Designing a nanobody against bacterial ribosomal protein bL21

A lysine stands out at this site on bL21, a protein of the large ribosomal subunit: it offers a binder both a charged side chain and a strand backbone to pair with. Nearby lie hydrophobic and acidic side chains.

Target sequence: MVKKETKTIKENKVENQEFAVIATGGKQYKVSVGEVIRIEKLDGEFKAGDKIIFDKILLVDNGVDTTIGSPYITNAKVESIFIKTAKGKTVKVVKYKQKSRYLKRNGHRQPFTEVKISAIK

Starting nanobody: QLQLVESGGGLVQPGGSLRLSCEASGFVHPEEDDYWYRQAPGKQRELVAFIRPNKKAKYADSVKGRFTISRDNAKNTVYLQMNSLRPEDTAIYYCVTDDLYSGRQQLYWGKGTPVTVSS

Structure prediction before any mutation:
């Protein structure tokens, strides 16, 4: 018997909202326009407000139809706005998406890049 | 804690069939989207099939008509029925889901189950 737990239903996105799945930093993220997300730190120097374009798009769902890449959708892009680069709390080991070096660690929090999603094209 | 465990992979001849299973344990949200991805040796991970609650399943062009994704909410299990298998379907197959429980946008991946299609 599988134990079901309902969490944060009132905070969930509308089922028909457009979204994309992007690949960056060895990880995959489900994103919608207007969301602020934290991703693996991007290389380079950025200023707040800089435009960041993600071109490795695995899937786009427009609420009606779904486009699936092979492995990436040709000519699809997700545009975003750079907010900051910072460090956050160490993510729990139960989520197997973190590098073990950072989990055992140097006394440091995990670095991340924070962006606001501005468009899915 | 959410865990995804794939099973049902193995060695099969071209033209054969396999049924992959992905059992989720821990916290499960009934409105989670479920995916099957695969990664062939030396290739990038690619999406194979995608299903949303109460919506028609979607498939990559390379598997359309041959693969069927389905979901049994009573067993908290996602399936991938793979028919008419070809050597190019050889890959490690991953069960993937979004994690509405944690509020994060990052996808959660299973350990993978290998599928080999060869004579």
């Amino acid at each position: 018997m599988v134990k079901k737990e309902t969490k944060t239903i009132k905070e969930n996105k509308v089922e028909n909202q457009e979204f994309a799945v992007i690949a960056t930093g060895g990880k995959q993220y489900k994103v919608s326009v207007g969301e602020v997300i934290r991703i693996e730190k991007l290389d380079g120097e950025f200023k707040a407000g800089d435009k960041i374009i993600f071109d490795k798009i695995l899937l786009v769902d427009n609420g009606v139809d779904t486009t699936i890449g092979s492995p990436y959708i040709t000519n699809a892009k997700v545009e975003s706005i750079f907010i900051k680069t910072a460090k956050g709390k160490t993510v729990k080991v139960v989520k197997y998406k973190q590098k073990s070096r950072y989990l055992k660690r140097n006394g440091h929090r995990q670095p991340f890049t924070e962006v606001k999603i501005s468009a899915i094209k | 804690q959410l865990q995804l465990v794939e099973s049902g992979g193995g060695l099969v001849q071209p033209g054969g069939s396999l049924r992959l299973s992905c059992e989720a344990s821990g916290f499960v949200h009934p409105e989670e989207d479920d995916y099957w991805y695969r990664q062939a040796p030396g290739k990038q991970r690619e999406l194979v099939a995608f299903i949303r609650p109460n919506k028609k399943a979607k498939y990559a062009d390379s598997v359309k008509g041959r693969f069927t994704i389905s979901r049994d909410n009573a067993k908290n299990t996602v399936y991938l029925q793979m028919n008419s298998l070809r050597p190019e379907d050889t890959a490690i197959y991953y069960c993937v889901t979004d994690d509405l429980y944690s509020g994060r946008q990052q996808l959660y991946w299973g350990k993978g189950t290998p599928v080999t299609v060869s004579s």

All structures and outcomes here come from computational prediction, not measurement. Residues are numbered sequentially along each chain, without an antibody scheme.

Initially, the binder's CDR3 loop pairs with the backbone of target Gln28 and Lys30, while CDR2 and the framework cover target Phe19, Leu58, Leu59 and Ile68. Each design modifies the running best, beginning with this nanobody.

What happens with Arg52Asn and Lys58Glu in CDR2? Arg52 touches target Phe19 and forms a salt bridge with Asp61, though it lies near the like-charged Lys30. Binder Lys58 rests against target Thr66.

Result: The design underperforms in silico and has no reliable pose. Removing two positive charges near target Asp61 may be responsible.

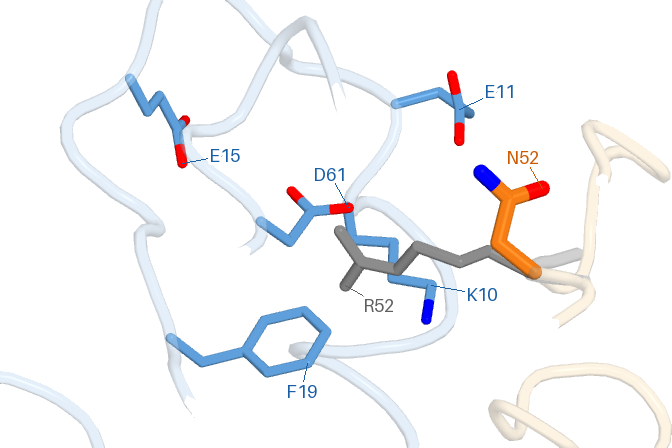
Arg52Asn, with the old side chain gray, the new one orange, and target residues including Glu15, Phe19 and Asp61 blue. Throughout, dashed lines are the polar contacts of just the one model drawn; the description keeps to bonds found in a majority of the models.

How do Tyr101Glu, Ser102Tyr and Arg104Pro fare, at CDR3 positions with no consistent target contact?

Result: Together they are predicted to be deleterious, and the binder's placement becomes uncertain. Lost contacts cannot explain this, though proline might distort the loop.

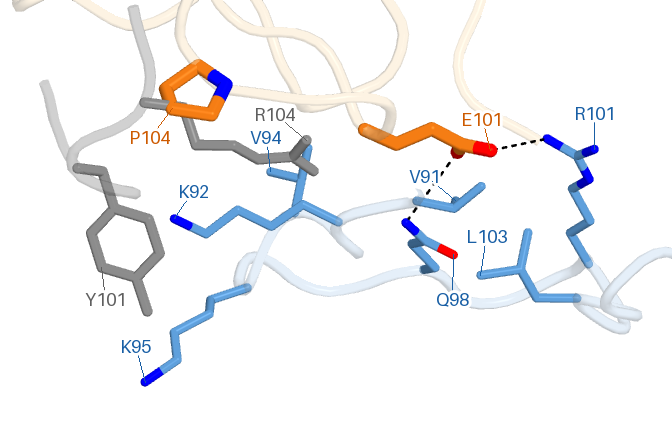
Arg104Pro and Tyr101Glu, shown with target Lys92, Val94 and Lys95.

What if Arg104Pro comes with Gln106Glu, replacing a CDR3 glutamine that lies against target Tyr29?

Result: This pair underperforms in silico, so the starting nanobody remains the running best. No dependable pose emerges. Proline is again a suspect, but its effect is not isolated.

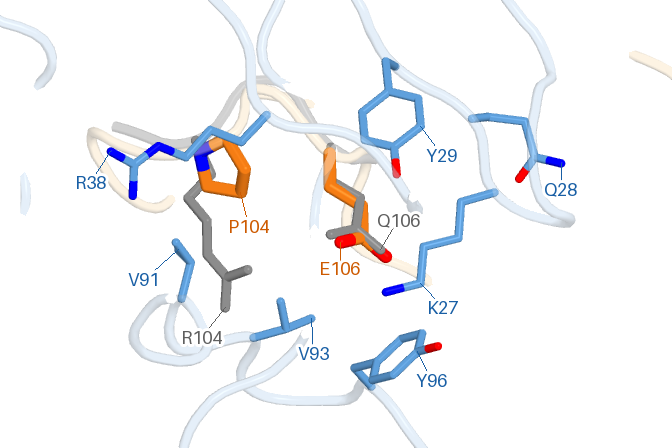
Gln106Glu and Arg104Pro, shown with target Lys27, Gln28 and Tyr29.

What does Asp33Asn do in CDR1, where the aspartate forms a salt bridge with target Lys30?

Result: The substitution is predicted to be beneficial and enters the running best. Asn33 only grazes target Phe19 and Lys30, but the pose shifts: binder Leu107 gains packing against target Tyr29 and Lys30, and binder Arg52 no longer sits close to that lysine's charge. These changes plausibly outweigh the lost salt bridge.

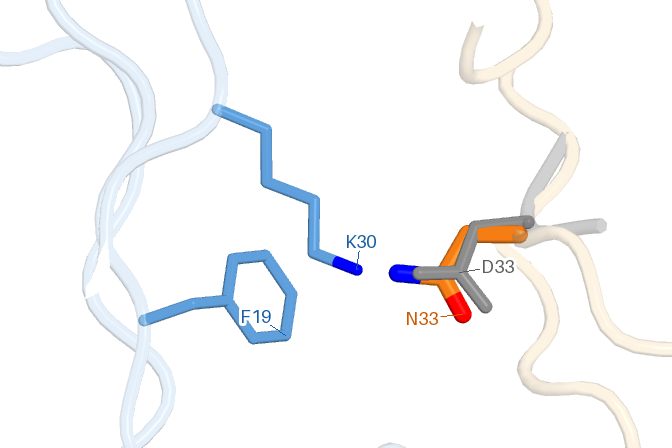
Asp33Asn, shown with target Phe19 and Lys30.

Does Ser102Tyr matter alone, given that the serine has no regular partner on the target?

Result: It is predicted to be neutral and is not kept. The pose moves, but the tyrosine finds no lasting contact either.

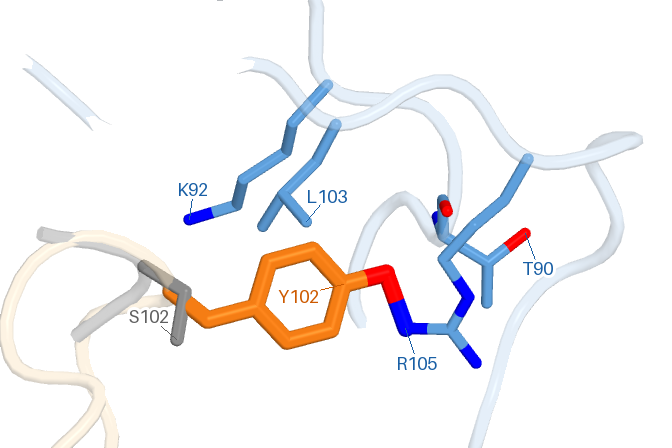
Ser102Tyr, with the old binder laid onto the new pose, shown with target Thr90, Lys92 and Leu103.

What follows from His29Lys, Arg52Asp and Asn54Tyr? His29 in CDR1 has no stable contact, and Asn54 in CDR2 touches target Glu15. Binder Arg52 now hydrogen-bonds to the backbone of target Val14 and Glu15, besides meeting Phe19 and Asp61.

Result: The design underperforms badly in silico and cannot be placed with confidence. An aspartate facing target Asp61 would turn attraction into repulsion, although the other substitutions may contribute.

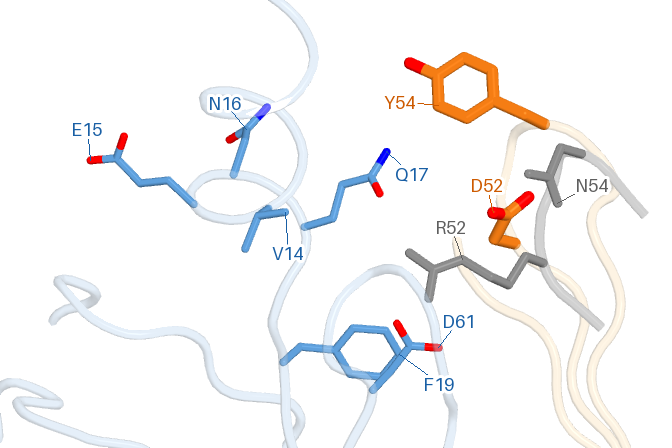
Arg52Asp and Asn54Tyr, shown with target Glu15, Phe19 and Asp61.

How does Ser102Tyr fare alongside Glu31Lys? The serine has no steady partner, while Glu31 in CDR1 just brushes target Glu11.

Result: This design outperforms the running best in silico, and both substitutions carry forward. Neither new residue holds a contact, but binder Asn54 gains a hydrogen bond to target Glu15, while binder Asp98 loses its salt bridge to target Lys30. Since Ser102Tyr alone is neutral, the charge reversal probably matters, perhaps by easing repulsion from the target's glutamates.

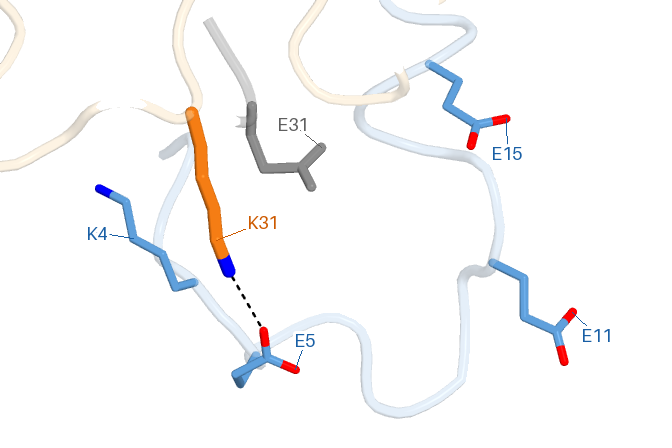
Glu31Lys, shown with target Glu5, Glu11 and Glu15.

What about Lys58Asn with Arg104Pro? Arg104 has no settled contact, whereas Lys58 now forms a salt bridge with target Asp61 and hydrogen-bonds to Thr66 and the Val64 backbone.

Result: The pair is predicted to be deleterious. Asn58 keeps only target Thr66, and in the shifted pose binder Arg52 leaves target Gln17 and Phe19. A looser CDR2 fit, the proline, or both could be the cause.

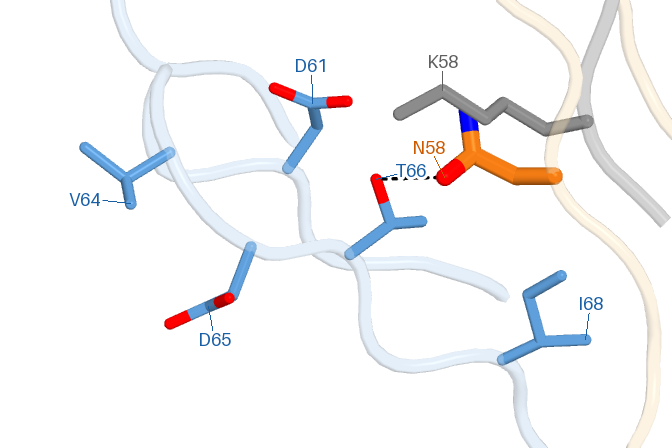
Lys58Asn, shown with target Asp61, Val64 and Thr66.

What comes of Arg52Lys and Gln105Asn? Arg52 contacts target Phe19, Asp61 and the Gln17 backbone. In CDR3, Gln105 pairs backbone to backbone with target Lys30 and leans on Lys30 and Ile37.

Result: The design outperforms in silico and becomes the running best. Lys52 retains only the salt bridge to target Asp61. Asn105 keeps the backbone pairing and adds hydrogen bonds to target Glu35 and the Lys30 backbone. These may outweigh the contacts CDR2 loses, though neither substitution is tested alone.

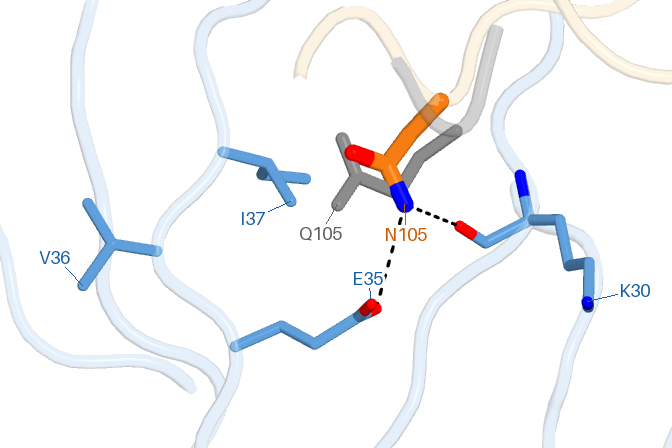
Gln105Asn, shown with target Lys30, Glu35 and Ile37.

How does Asn105Leu fare, putting a hydrocarbon where the amide meets target Lys30, Glu35 and Ile37?

Result: It is predicted to be strongly deleterious. Leu105 preserves the backbone pairing and touches target Glu35 and Ile37, but both additional hydrogen bonds vanish. Covering a carboxylate without offering it a polar partner is probably costly.

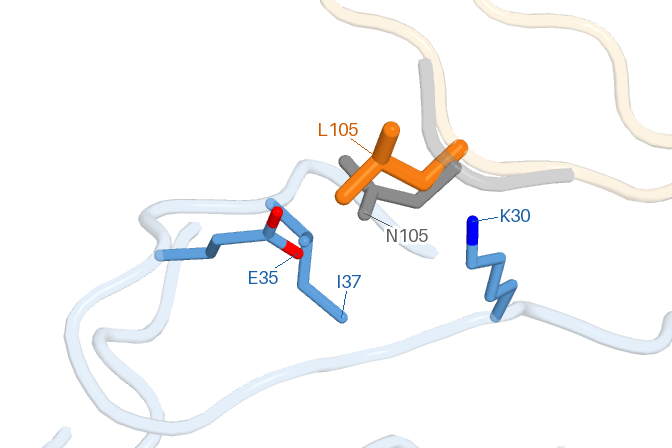
Asn105Leu, shown with target Lys30, Glu35 and Ile37.

What does Leu107Ile change? This CDR3 leucine nestles against target Val21, Gln28, Tyr29 and Lys30, and pairs with the Gln28 backbone.

Result: The design underperforms by a wide margin in silico. Ile107 keeps target Val21 and Gln28 but loses Tyr29 and Lys30. Isoleucine branches closer to the backbone, so shape seems to matter here beyond hydrophobicity.

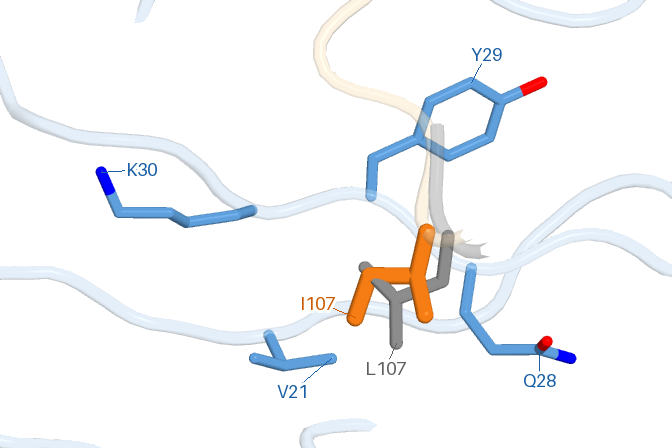
Leu107Ile, shown with target Val21, Gln28, Tyr29 and Lys30.

What happens with Asn33Asp, Tyr35Val and Asp98Gly? Asn33 skims target Phe19 and Lys30, and Tyr35 in CDR1 covers target Val21. Asp98 in CDR3 lies against target Lys30, once more forming a salt bridge.

Result: The trio is predicted to be highly deleterious, leaving no trustworthy pose. It reverses an earlier gain and shrinks two contacting side chains, any of which could hurt.

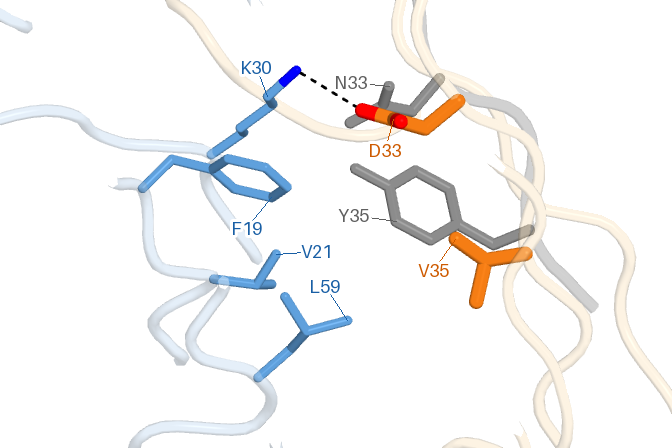
Asn33Asp and Tyr35Val, shown with target Phe19, Val21 and Lys30.

How do Phe50Leu and Gln106Thr compare with the running best? Phe50 in CDR2 spans target Phe19, Leu59 and Thr66, while binder Gln106 touches target Lys27 and Tyr29.

Result: They underperform in silico. Leu50 scarcely reaches target Thr66, and Thr106 keeps only target Tyr29. Both replacements appear too small to maintain the packing.

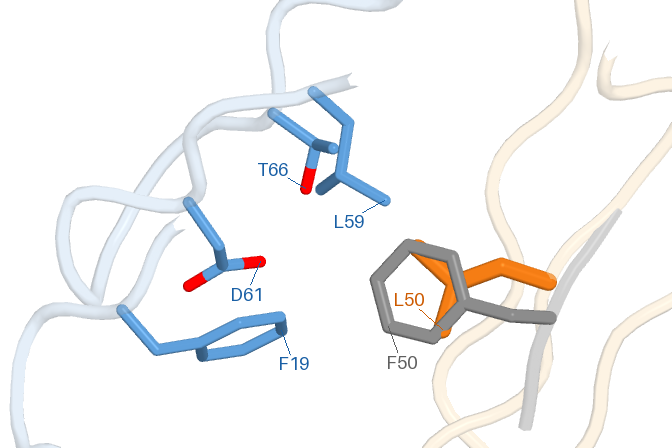
Phe50Leu, shown with target Phe19, Leu59 and Thr66.

What of Tyr35Leu and Lys58Tyr, whose original side chains rest on target Val21 and Thr66, respectively?

Result: A strongly deleterious effect is predicted. Tyr58 touches target Asp65 and Thr66, but Leu35 leaves Val21 and merely grazes target Leu59. Binder Leu107 also loses target Tyr29. Removing the ring at position 35 is a plausible but unproven cause.

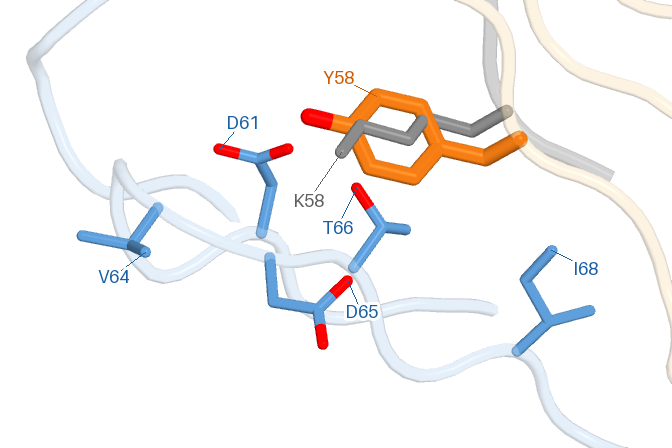
Lys58Tyr, shown with target Asp61, Asp65 and Thr66.

What does Lys58Ala do, shortening the side chain that lies on target Thr66?

Result: It is predicted to be neutral, so the running best stands. Ala58 fits against target Thr66 and Ile68, binder Lys56 gains a hydrogen bond to the target's Val64 backbone, and framework Gln44 leaves target Pro71. The charge at position 58 seems dispensable here.

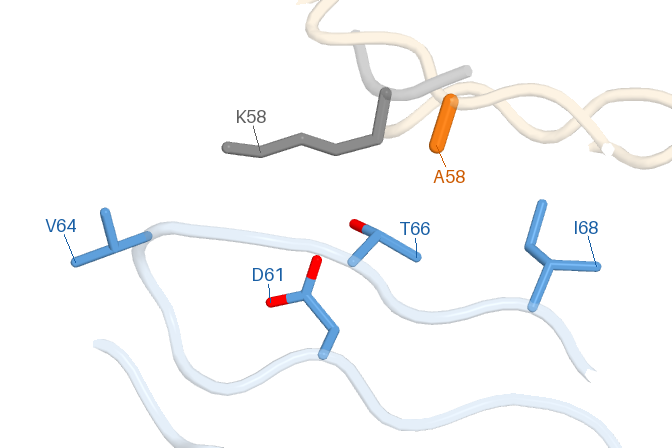
Lys58Ala, shown with target Val64, Thr66 and Ile68.

How do Asn33Asp, Arg104Pro and Gln106Glu behave together? Asn33 lightly touches target Phe19 and Lys30, Arg104 now brushes target Tyr29 and Arg38, and Gln106 lies against target Lys27 and Tyr29.

Result: The design underperforms severely in silico, even though Asp33 and Glu106 form salt bridges with target Lys30 and Lys27, respectively. Pro104 holds no contact, the pose shifts, and binder Leu107 loses target Tyr29. The added charge pairs apparently cannot compensate for an altered fit.

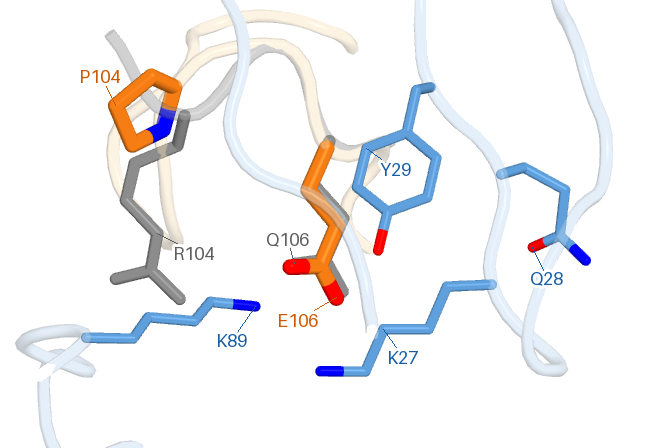
Gln106Glu and Arg104Pro, shown with target Lys27, Gln28 and Tyr29.

What follows from Tyr35Asn and Leu107Glu? Both original residues touch target Val21, and the leucine also lies along target Gln28, Tyr29 and Lys30.

Result: This pair is predicted to be very deleterious, and no convincing pose is found. Polar replacements probably suit the hydrophobic surface around Val21 poorly.

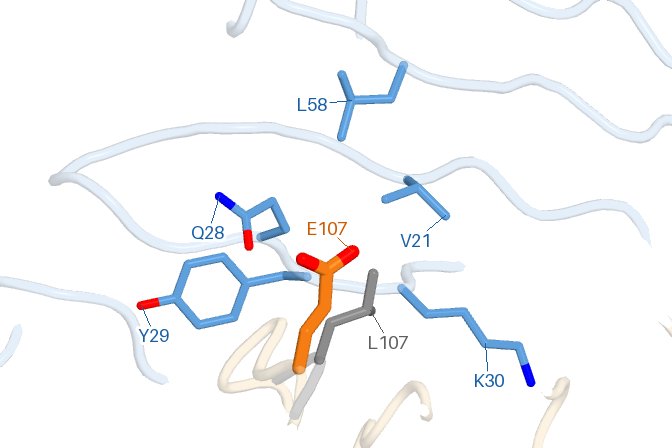
Leu107Glu, with the variant laid onto the earlier design's pose, shown with target Val21, Gln28 and Tyr29.

What happens with Lys56Arg, Lys58Ala and Gln106Glu? Lys56 in CDR2 has no persistent contact, Lys58 touches target Thr66, and Gln106 meets target Lys27 and Tyr29.

Result: The design outperforms the running best in silico and replaces it. Arg56 forms a salt bridge with target Asp61, lies along Val64 and Asp65, and hydrogen-bonds to Thr66 and the Val64 backbone. Ala58 touches target Thr66 and Ile68, while Glu106 adds a salt bridge to target Lys27. Binder Leu107 loses target Tyr29, and binder Trp109 its hydrogen bond to target Gln28. Because Lys58Ala alone is neutral, the gain likely involves Arg56, Glu106 or both, with alanine perhaps making room for the arginine.

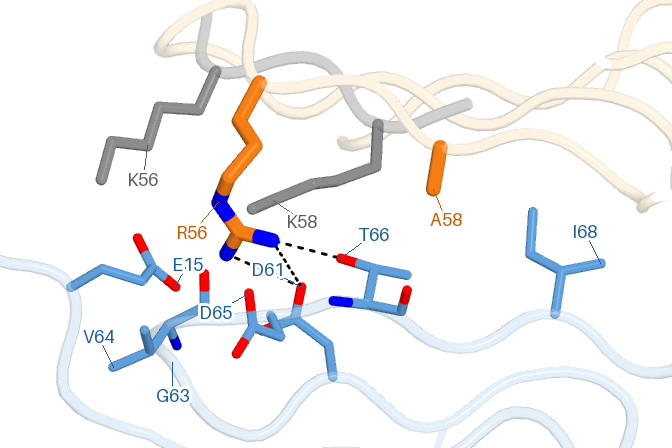
Lys56Arg and Lys58Ala, shown with target Asp61, Val64, Thr66 and Ile68.

This is the overall best design, carrying Glu31Lys, Asp33Asn, Arg52Lys, Lys56Arg, Lys58Ala, Ser102Tyr, Gln105Asn and Gln106Glu. It far outperforms the starting nanobody in silico, and its interface is predicted with confidence.

Final sequence: QLQLVESGGGLVQPGGSLRLSCEASGFVHPKENDYWYRQAPGKQRELVAFIKPNKRAAYADSVKGRFTISRDNAKNTVYLQMNSLRPEDTAIYYCVTDDLYYGRNELYWGKGTPVTVSS

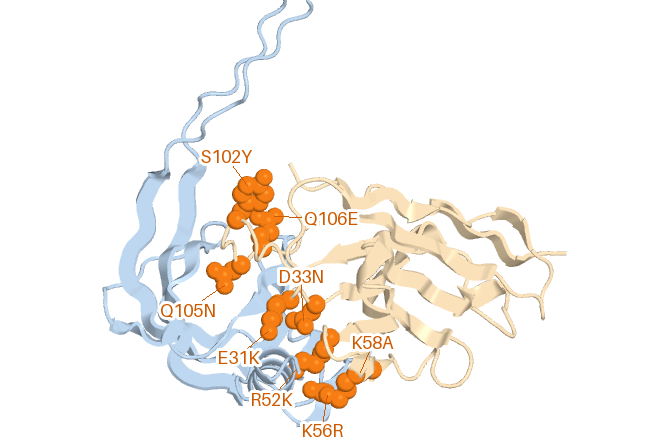
The whole final complex, with the target pale blue, the binder pale orange, and side chains that differ from the start as orange spheres.

The predictions favor a binder whose CDR3 pairs with the backbone of target Gln28 and Lys30. Single substitutions give the clearest preferences: hydrogen-bonding asparagine over leucine at binder position 105, leucine over isoleucine at 107, and neutral asparagine over aspartate at 33.

Combined substitutions suggest keeping aromatic rings at binder positions 35 and 50 over target Val21, Phe19 and Leu59. They also point to positive side chains at 52 and 56 facing target Asp61, lysine at 31, and possibly glutamate at 106 beside target Lys27. Alanine suffices at 58.

The predictions argue against shrinking those rings, removing the positive charge at 52, or placing proline at 104, although each is seen only alongside other changes. An extra salt bridge is also best avoided when it comes at the expense of the surrounding fit, as it appears to at position 33.